# Reading a nanobody interface on a bacterial STAS domain protein

The target is a bacterial protein containing a STAS domain.

Target sequence: MNIQLRSSAKGYRLSLAGEIGYAQVNELYQVAQQIAENPKPTTIEWENLHAIHYAGVQVLMALGKSLQNHNLPLRYKEPAPDLYAQLERYGLWQAMIES

The binder is a nanobody (VHH) of 126 residues, numbered sequentially along the chain.

Starting design: QVQLQESGGGLVQAGGSLTLSCAVSGLTLSTLLMGWFRQAPGKEREFVAAISEGGRATYYTDSVKGRFTISRDNAKNTVFLQMNSLKPEDTAVYYCAAQDDDDNVLTRYPADYDYWGQGTQVTVSS

The two are predicted to dock like this:
């Protein structure tokens, strides 16, 4: 289970685990579309995510922008060390948090 | 009772440096996600920087990236904001903020921070 969406009292919790490679990007996109269709504050839980393809990062950034247009936040829990290093090396961490 | 107390503000010339400190009491710093915000006269409070409870992840607003560094010293229960290459636009009251340790998220939104300090004035002259 690499991608799991659930509702909570504070909005959506989107759990990402394992690896979001190119093969998983379409599933992530479909979940992002579900969120965009009924937008709520959304928290990304990725403490168990070890790697994410750039296309998956683009999906998350697009989701953040979509929620921002509704004045709703996209929030991130702290990423695992390996994922944080990947995102920072490619200059993606700052861009994702800002979107 | 959680308390945040900022210090280290002052008057500095453009291009200069300051280090702000935020002393935390009432909770153990290592369990808190911490942030710095600032408010210039006549403007809304704006996000400056945040640091995760583990200290591993940081986040900065674009206008300060590369010039400011947030850090933490858990042994001193203190968070720091090192401000280099200061510009007149950095003039503001700087606030330290902390989240409840129940749902720490890296965020620029003031509403996600539960505890606030009283602020320290930073004035950058041209």
């Amino acid at each position: 289970m690499n991608i799991q969406l659930r509702s909570s009292a504070k909005g959506y919790r989107l759990s990402l685990a394992g690896e979001i490679g190119y093969a998983q990007v379409n599933e992530l996109y479909q979940v992002a579309q579900q969120i965009a269709e009924n937008p709520k504050p959304t928290t990304i839980e990725w403490e168990n995510l070890h790697a994410i393809h750039y296309a998956g990062v683009q999906v998350l950034m697009a989701l953040g922008k979509s929620l921002q247009n509704h004045n709703l936040p996209l929030r991130y829990k702290e990423p695992a060390p390996d994922l944080y290093a990947q995102l920072e090396r490619y200059g993606l961490w700052q861009a994702m948090i800002e979107s | 009772q959680v308390q945040l107390q900022e210090s280290g503000g002052g008057l500095v010339q453009a291009g200069g440096s300051l280090t702000l400190s935020c002393a935390v009491s009432g909770l153990t710093l290592s369990t808190l996600l911490m942030g710095w915000f600032r408010q210039a006269p006549g403007k809304e409070r704006e996000f400056v920087a945040a640091i995760s409870e583990g200290g591993r992840a940081t986040y900065y607003t674009d206008s300060v990236k590369g010039r400011f560094t947030i850090s933490r010293d858990n042994a001193k229960n203190t968070v720091f904001l090192q401000m280099n290459s200061l510009k007149p636009e950095d003039t503001a009251v700087y606030y330290c903020a902390a989240q409840d340790d129940d749902d720490n998220v890296l965020t620029r939104y003031p509403a996600d921070y539960d505890y606030w300090g009283q602020g320290t004035q930073v004035t950058v002259s041209s």

The target's site includes a strand running from L74 to K77, the loop that carries E78, and helical residues such as Y84, W93 and I97. The nanobody meets it mainly with CDR2 and CDR3. All structures and changes in binding described here are computed, not measured. Each trial makes substitutions in the template, meaning the best design so far, and is compared with it.

## CDR2 and CDR3 around the target's E78 loop

Trial 1: What happens with R56N in CDR2 and R108F in CDR3?

Prediction: The variant scores below the template and is set aside. In the template, the binder's R56 forms a salt bridge with the target's E78, hydrogen-bonds to the P79 backbone and rests against P81 and Y84. The binder's R108 hydrogen-bonds to the backbone of the target's I97 and E98. The variant cannot be placed reliably, and either lost arginine could be responsible.

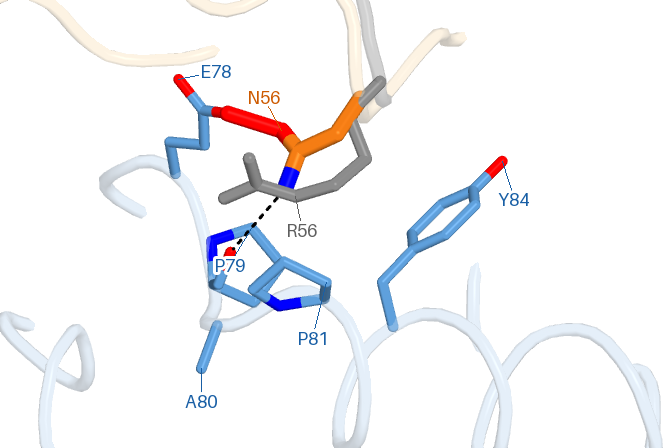
R56N is shown near the target's E78, P79, P81 and Y84, with the old side chain gray, the new one orange and target residues blue. In every panel, a dashed line is a polar contact in that particular model; the text counts only contacts that most of the models share.

Trial 2: How does A57V in CDR2 fare?

Prediction: This is a predicted gain, and V57 enters the template. Alanine already lies against the target's Y84 and W93. Valine keeps those contacts and also reaches E78, so its extra methyl groups probably fill spare room beside the aromatic rings.

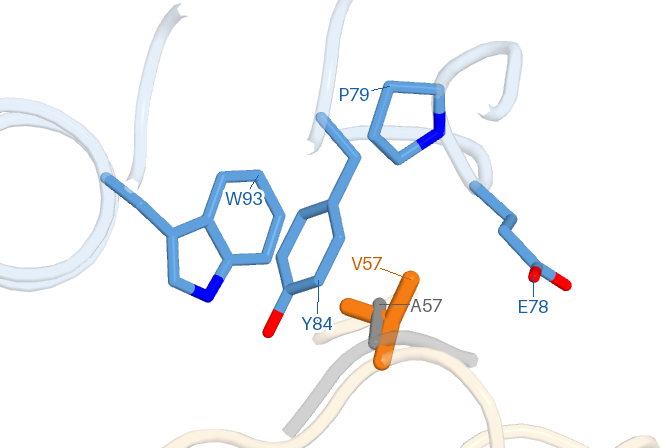
A57V is shown with the target's E78, P79, Y84 and W93.

Trial 3: What follows from R56I and T58W, both in CDR2?

Prediction: Predicted affinity is lower, so the template stays. I56 leans on the target's Y84 but gives up arginine's salt bridge to E78 and hydrogen bond to P79. W58 retains threonine's backbone hydrogen bond to the target's W93, and the binder's R108 gains contact with E98. The missing polar contacts are a plausible cause, though the bulky tryptophan may contribute.

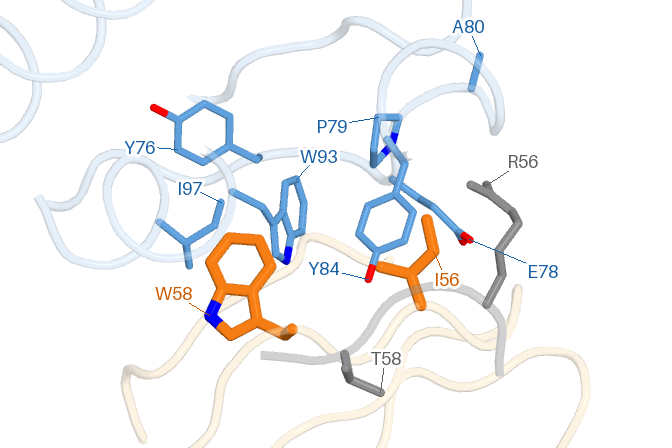
R56I and T58W are shown with target residues including E78, P79, Y84 and W93.

Trial 4: What does L106P do in CDR3?

Prediction: The design is less likely to bind, by the model, and leucine stays. The binder's L106 forms a backbone-to-backbone hydrogen bond with the target's Y76 and lays its side chain against W93. The proline variant has no dependable bound structure. Proline lacks an amide hydrogen and leucine's reach, so it may disturb both interactions.

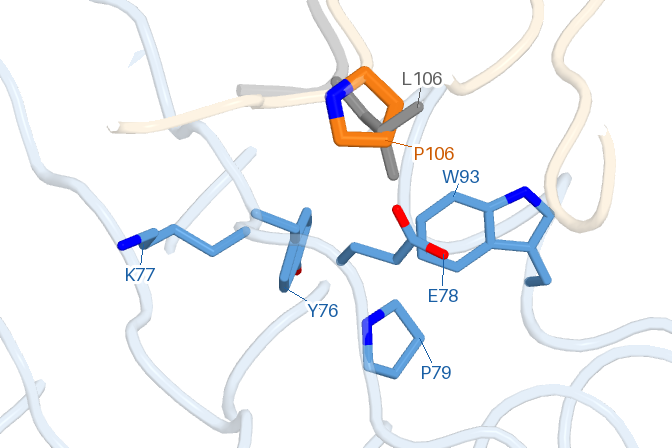
L106P is shown with the target's Y76, K77, E78 and W93.

Trial 5: How do R56M in CDR2 and D103Y in CDR3 compare with the template?

Prediction: Together they bring a predicted loss, and neither is kept. M56 only grazes the target's E78, P81 and Y84. Y103 brushes R75 and K77, whereas aspartate forms salt bridges with the target's R13 and K77. The binder's Y109 also loses contact with P73. Large neutral side chains seem a poor exchange for paired charges, although the two effects cannot be separated.

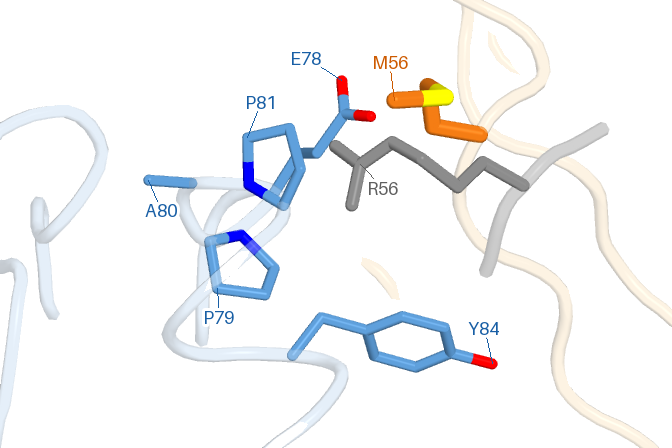
R56M is shown with the target's E78, P79, P81 and Y84.

Trial 6: What is the effect of R56D alone?

Prediction: It scores below the template, which keeps R56. The model leaves the variant's position on the target uncertain. Aspartate is short and would bring a negative charge toward the target's E78, where arginine supplies a positive one. This isolated substitution supports the inference that arginine's charge and length suit the position.

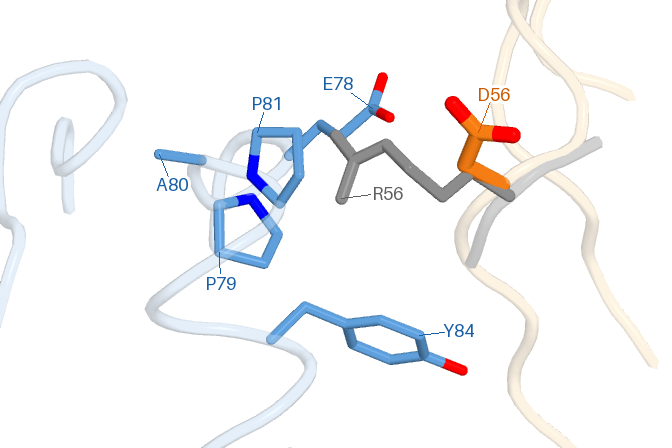
R56D is shown with the target's E78, P79, P81 and Y84.

Trial 7: What comes of V57N in CDR2 with L106S in CDR3?

Prediction: Predicted affinity is much lower, and both are dropped. The template's V57 and L106 each touch the target's W93, with V57 also against Y84 and E78. No trustworthy complex emerges for the variant. Polar side chains probably cover this aromatic patch poorly, but the share owed to each is unknown.

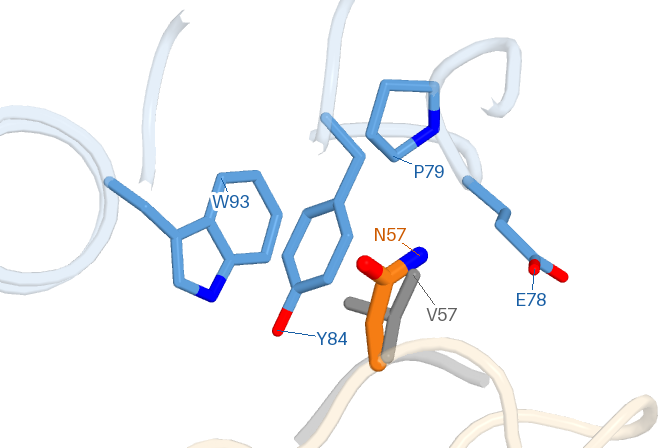
V57N is shown near the target's E78, Y84 and W93, with the variant laid onto the earlier design's pose.

## CDR3 along the target's strands

Trial 8: How does the design respond to D112T?

Prediction: The result is a large predicted loss, so D112 remains. This binder aspartate lies against the target's R75 and forms a salt bridge with it. Threonine has no charge to offer, and the model cannot settle on a binding arrangement. With nothing else substituted, the result suggests that this charge pair anchors CDR3.

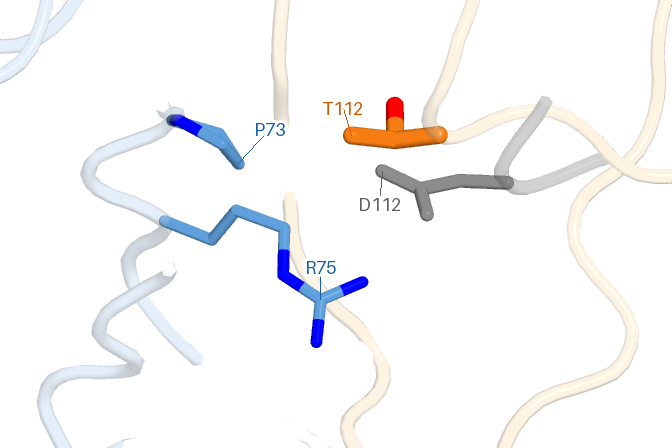
D112T is shown with the target's P73 and R75.

Trial 9: What about T107Y?

Prediction: The variant is less likely to bind, by the model, and is not carried forward. The binder's T107 has only a glancing contact with the target's R75, and the tyrosine variant's placement is unreliable. That light contact does not explain the result. One possibility is that a large ring crowds the loop.

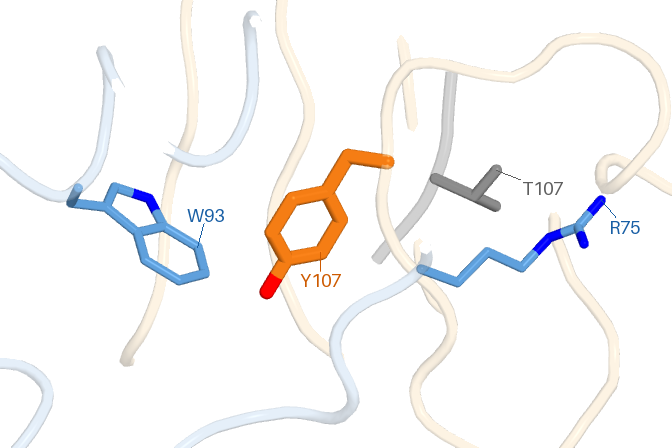
T107Y is shown with the target's R75 and W93.

Trial 10: What happens when D103W is combined with D112Y?

Prediction: The pair scores far below the template and is discarded. The binder's aspartates pair with the target's R13 and K77 (D103) and R75 (D112), while the variant yields no credible complex. Aromatic rings can lie against basic side chains but cannot balance their charge. Since D112T alone also gives a large predicted loss, the cost of D103W itself is unclear.

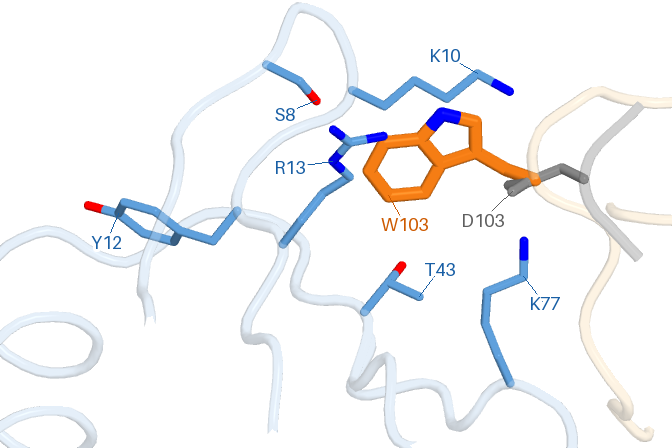
D103W is shown with target residues including K10, R13, T43 and K77.

## The helical edge and positions behind the interface

Trial 11: What does Y59Q do in CDR2?

Prediction: Predicted affinity is about the same, and the template keeps Y59. Tyrosine touches the target's I97 and E98 and hydrogen-bonds to the I97 backbone, whereas glutamine retains just the touch on I97. Elsewhere, the binder's D62 gains a hydrogen bond to Q94, and its V105 loses contact with K77. These shifts may offset one another.

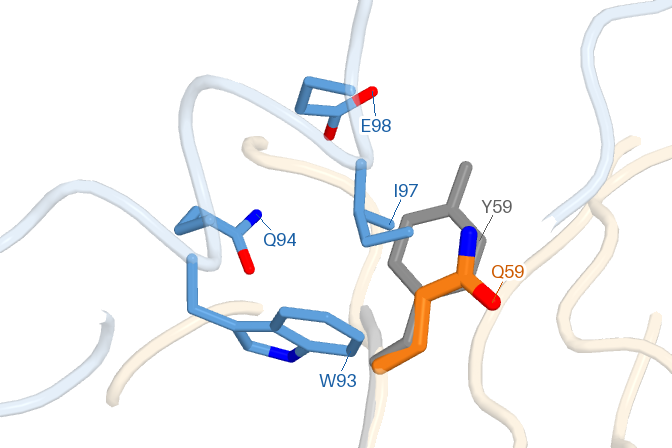
Y59Q is shown with the target's W93, Q94, I97 and E98.

Trial 12: What is the effect of Y113F in CDR3?

Prediction: The design is more likely to bind, by the model, and becomes the template. Neither side chain touches the target consistently. However, the binder's N104 gains a backbone-to-backbone hydrogen bond with the target's E78, T61 gains a backbone hydrogen bond to E98, and Y109 meets R75. The binder's E53 no longer sits near the like-charged E78, while Y59 loses contact with E98. Removing the hydroxyl may act indirectly, by changing how CDR3 sits.

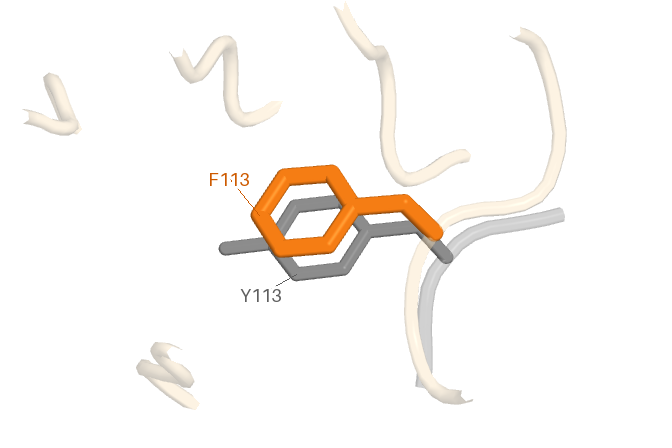
Y113F is shown with no target residue close enough to be drawn.

Trial 13: How does Q99L in CDR3 fare?

Prediction: It scores above the template and is carried forward. The binder's position 99 makes no lasting contact with the target as either residue. The binder's T61 loses its hydrogen bond to E98 and L106 loses contact with I97, so the contacts do not explain the gain. Leucine might support the loop from within.

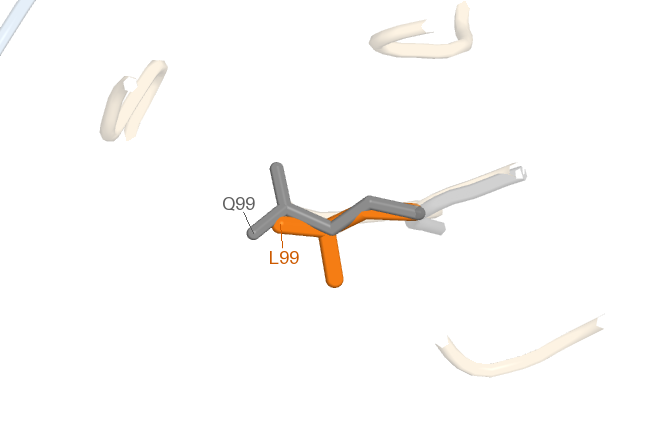
Q99L is shown with no target residue close enough to be drawn.

## Both loops across the site

Trial 14: What follows from T58I and Y59F in CDR2?

Prediction: There is a predicted loss, and the template is unchanged. I58 keeps threonine's backbone hydrogen bonds to the target's Y84 and W93, and F59 touches W93 and I97 as tyrosine does. Each substitution removes a hydroxyl, but the unchanged contacts offer no explanation.

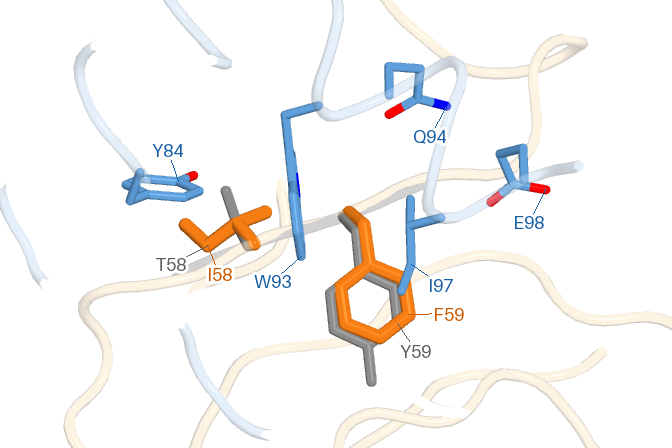
T58I and Y59F are shown with the target's Y84, W93, Q94, I97 and E98.

Trial 15: What do R56N in CDR2 and D112N in CDR3 do together?

Prediction: This variant is far less likely to bind, by the model, and is set aside. Its bound structure is uncertain, and neutral asparagines cannot reproduce the template's salt bridges from R56 to the target's E78 and from D112 to R75. Asparagine is close to aspartate in shape, which hints that charge matters at 112, though the substitution at 56 clouds that inference.

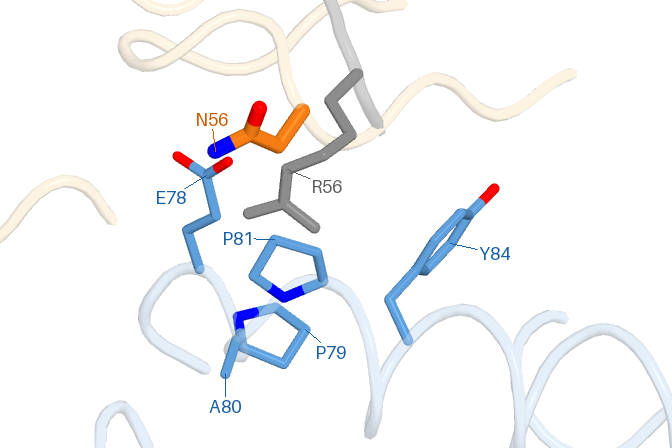
R56N is shown with the target's E78, P79, P81 and Y84.

Trial 16: How do L29F in CDR1 and V105I in CDR3 fare?

Prediction: Predicted affinity is higher, and both join the template. The binder's position 29 has no regular contact with the target before or after. V105 lies against the target's R75, and the longer isoleucine also reaches K77. It may cover the nonpolar stems of these basic side chains better, but an indirect contribution from F29 cannot be excluded.

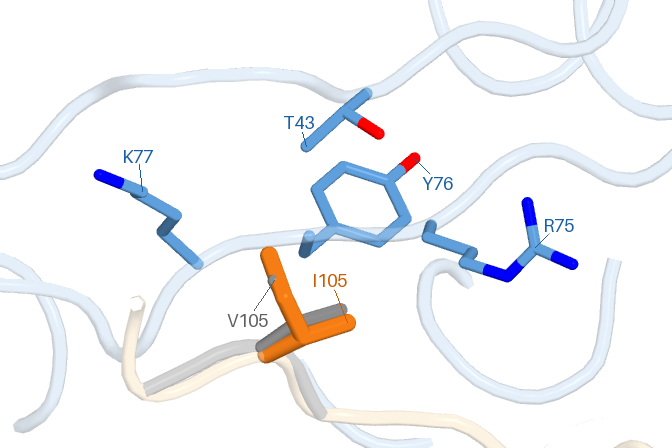
V105I is shown with the target's T43, R75, Y76 and K77.

## The whole interface

The best design carries L29F, A57V, Q99L, V105I and Y113F. It scores far above the starting design, and its interface is modelled with confidence.

Final design: QVQLQESGGGLVQAGGSLTLSCAVSGLTFSTLLMGWFRQAPGKEREFVAAISEGGRVTYYTDSVKGRFTISRDNAKNTVFLQMNSLKPEDTAVYYCAALDDDDNILTRYPADFDYWGQGTQVTVSS

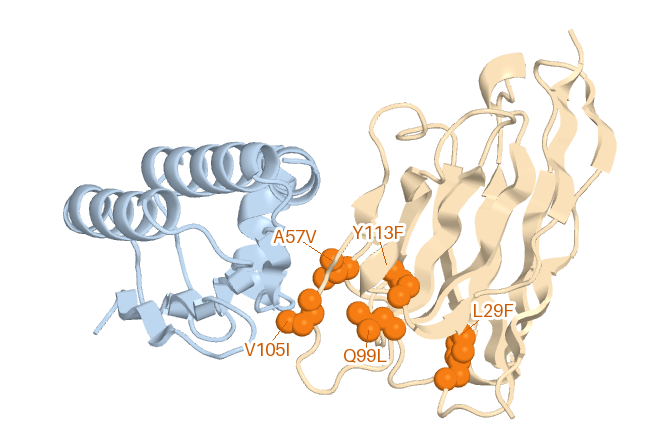
The final complex is shown with the target pale blue, the binder pale orange and the side chains that differ from the start as orange spheres.

The predictions favor complementary charges around a nonpolar patch. On the binder, that means aspartate at 112 for the target's R75 and arginine at 56 for E78. Aspartate at 103, facing R13 and K77, and arginine at 108, bonding to the backbone of I97 to S99, also look worth keeping, though neither is tested alone.

Between these, the predictions favor aliphatic binder side chains: valine at 57 against the target's Y84 and W93, leucine at 106 against W93, and possibly isoleucine at 105 along R75 and K77. CDR3 should remain able to pair its backbone with the target's Y76 and E78. Away from direct contact, leucine at 99 and phenylalanine at 113 each give a predicted gain, while position 59 at the edge tolerates glutamine.

The choices to avoid, by the model, are removing or reversing the binder's paired charges, placing proline at 106 or tyrosine at 107, and making 57 and 106 polar together.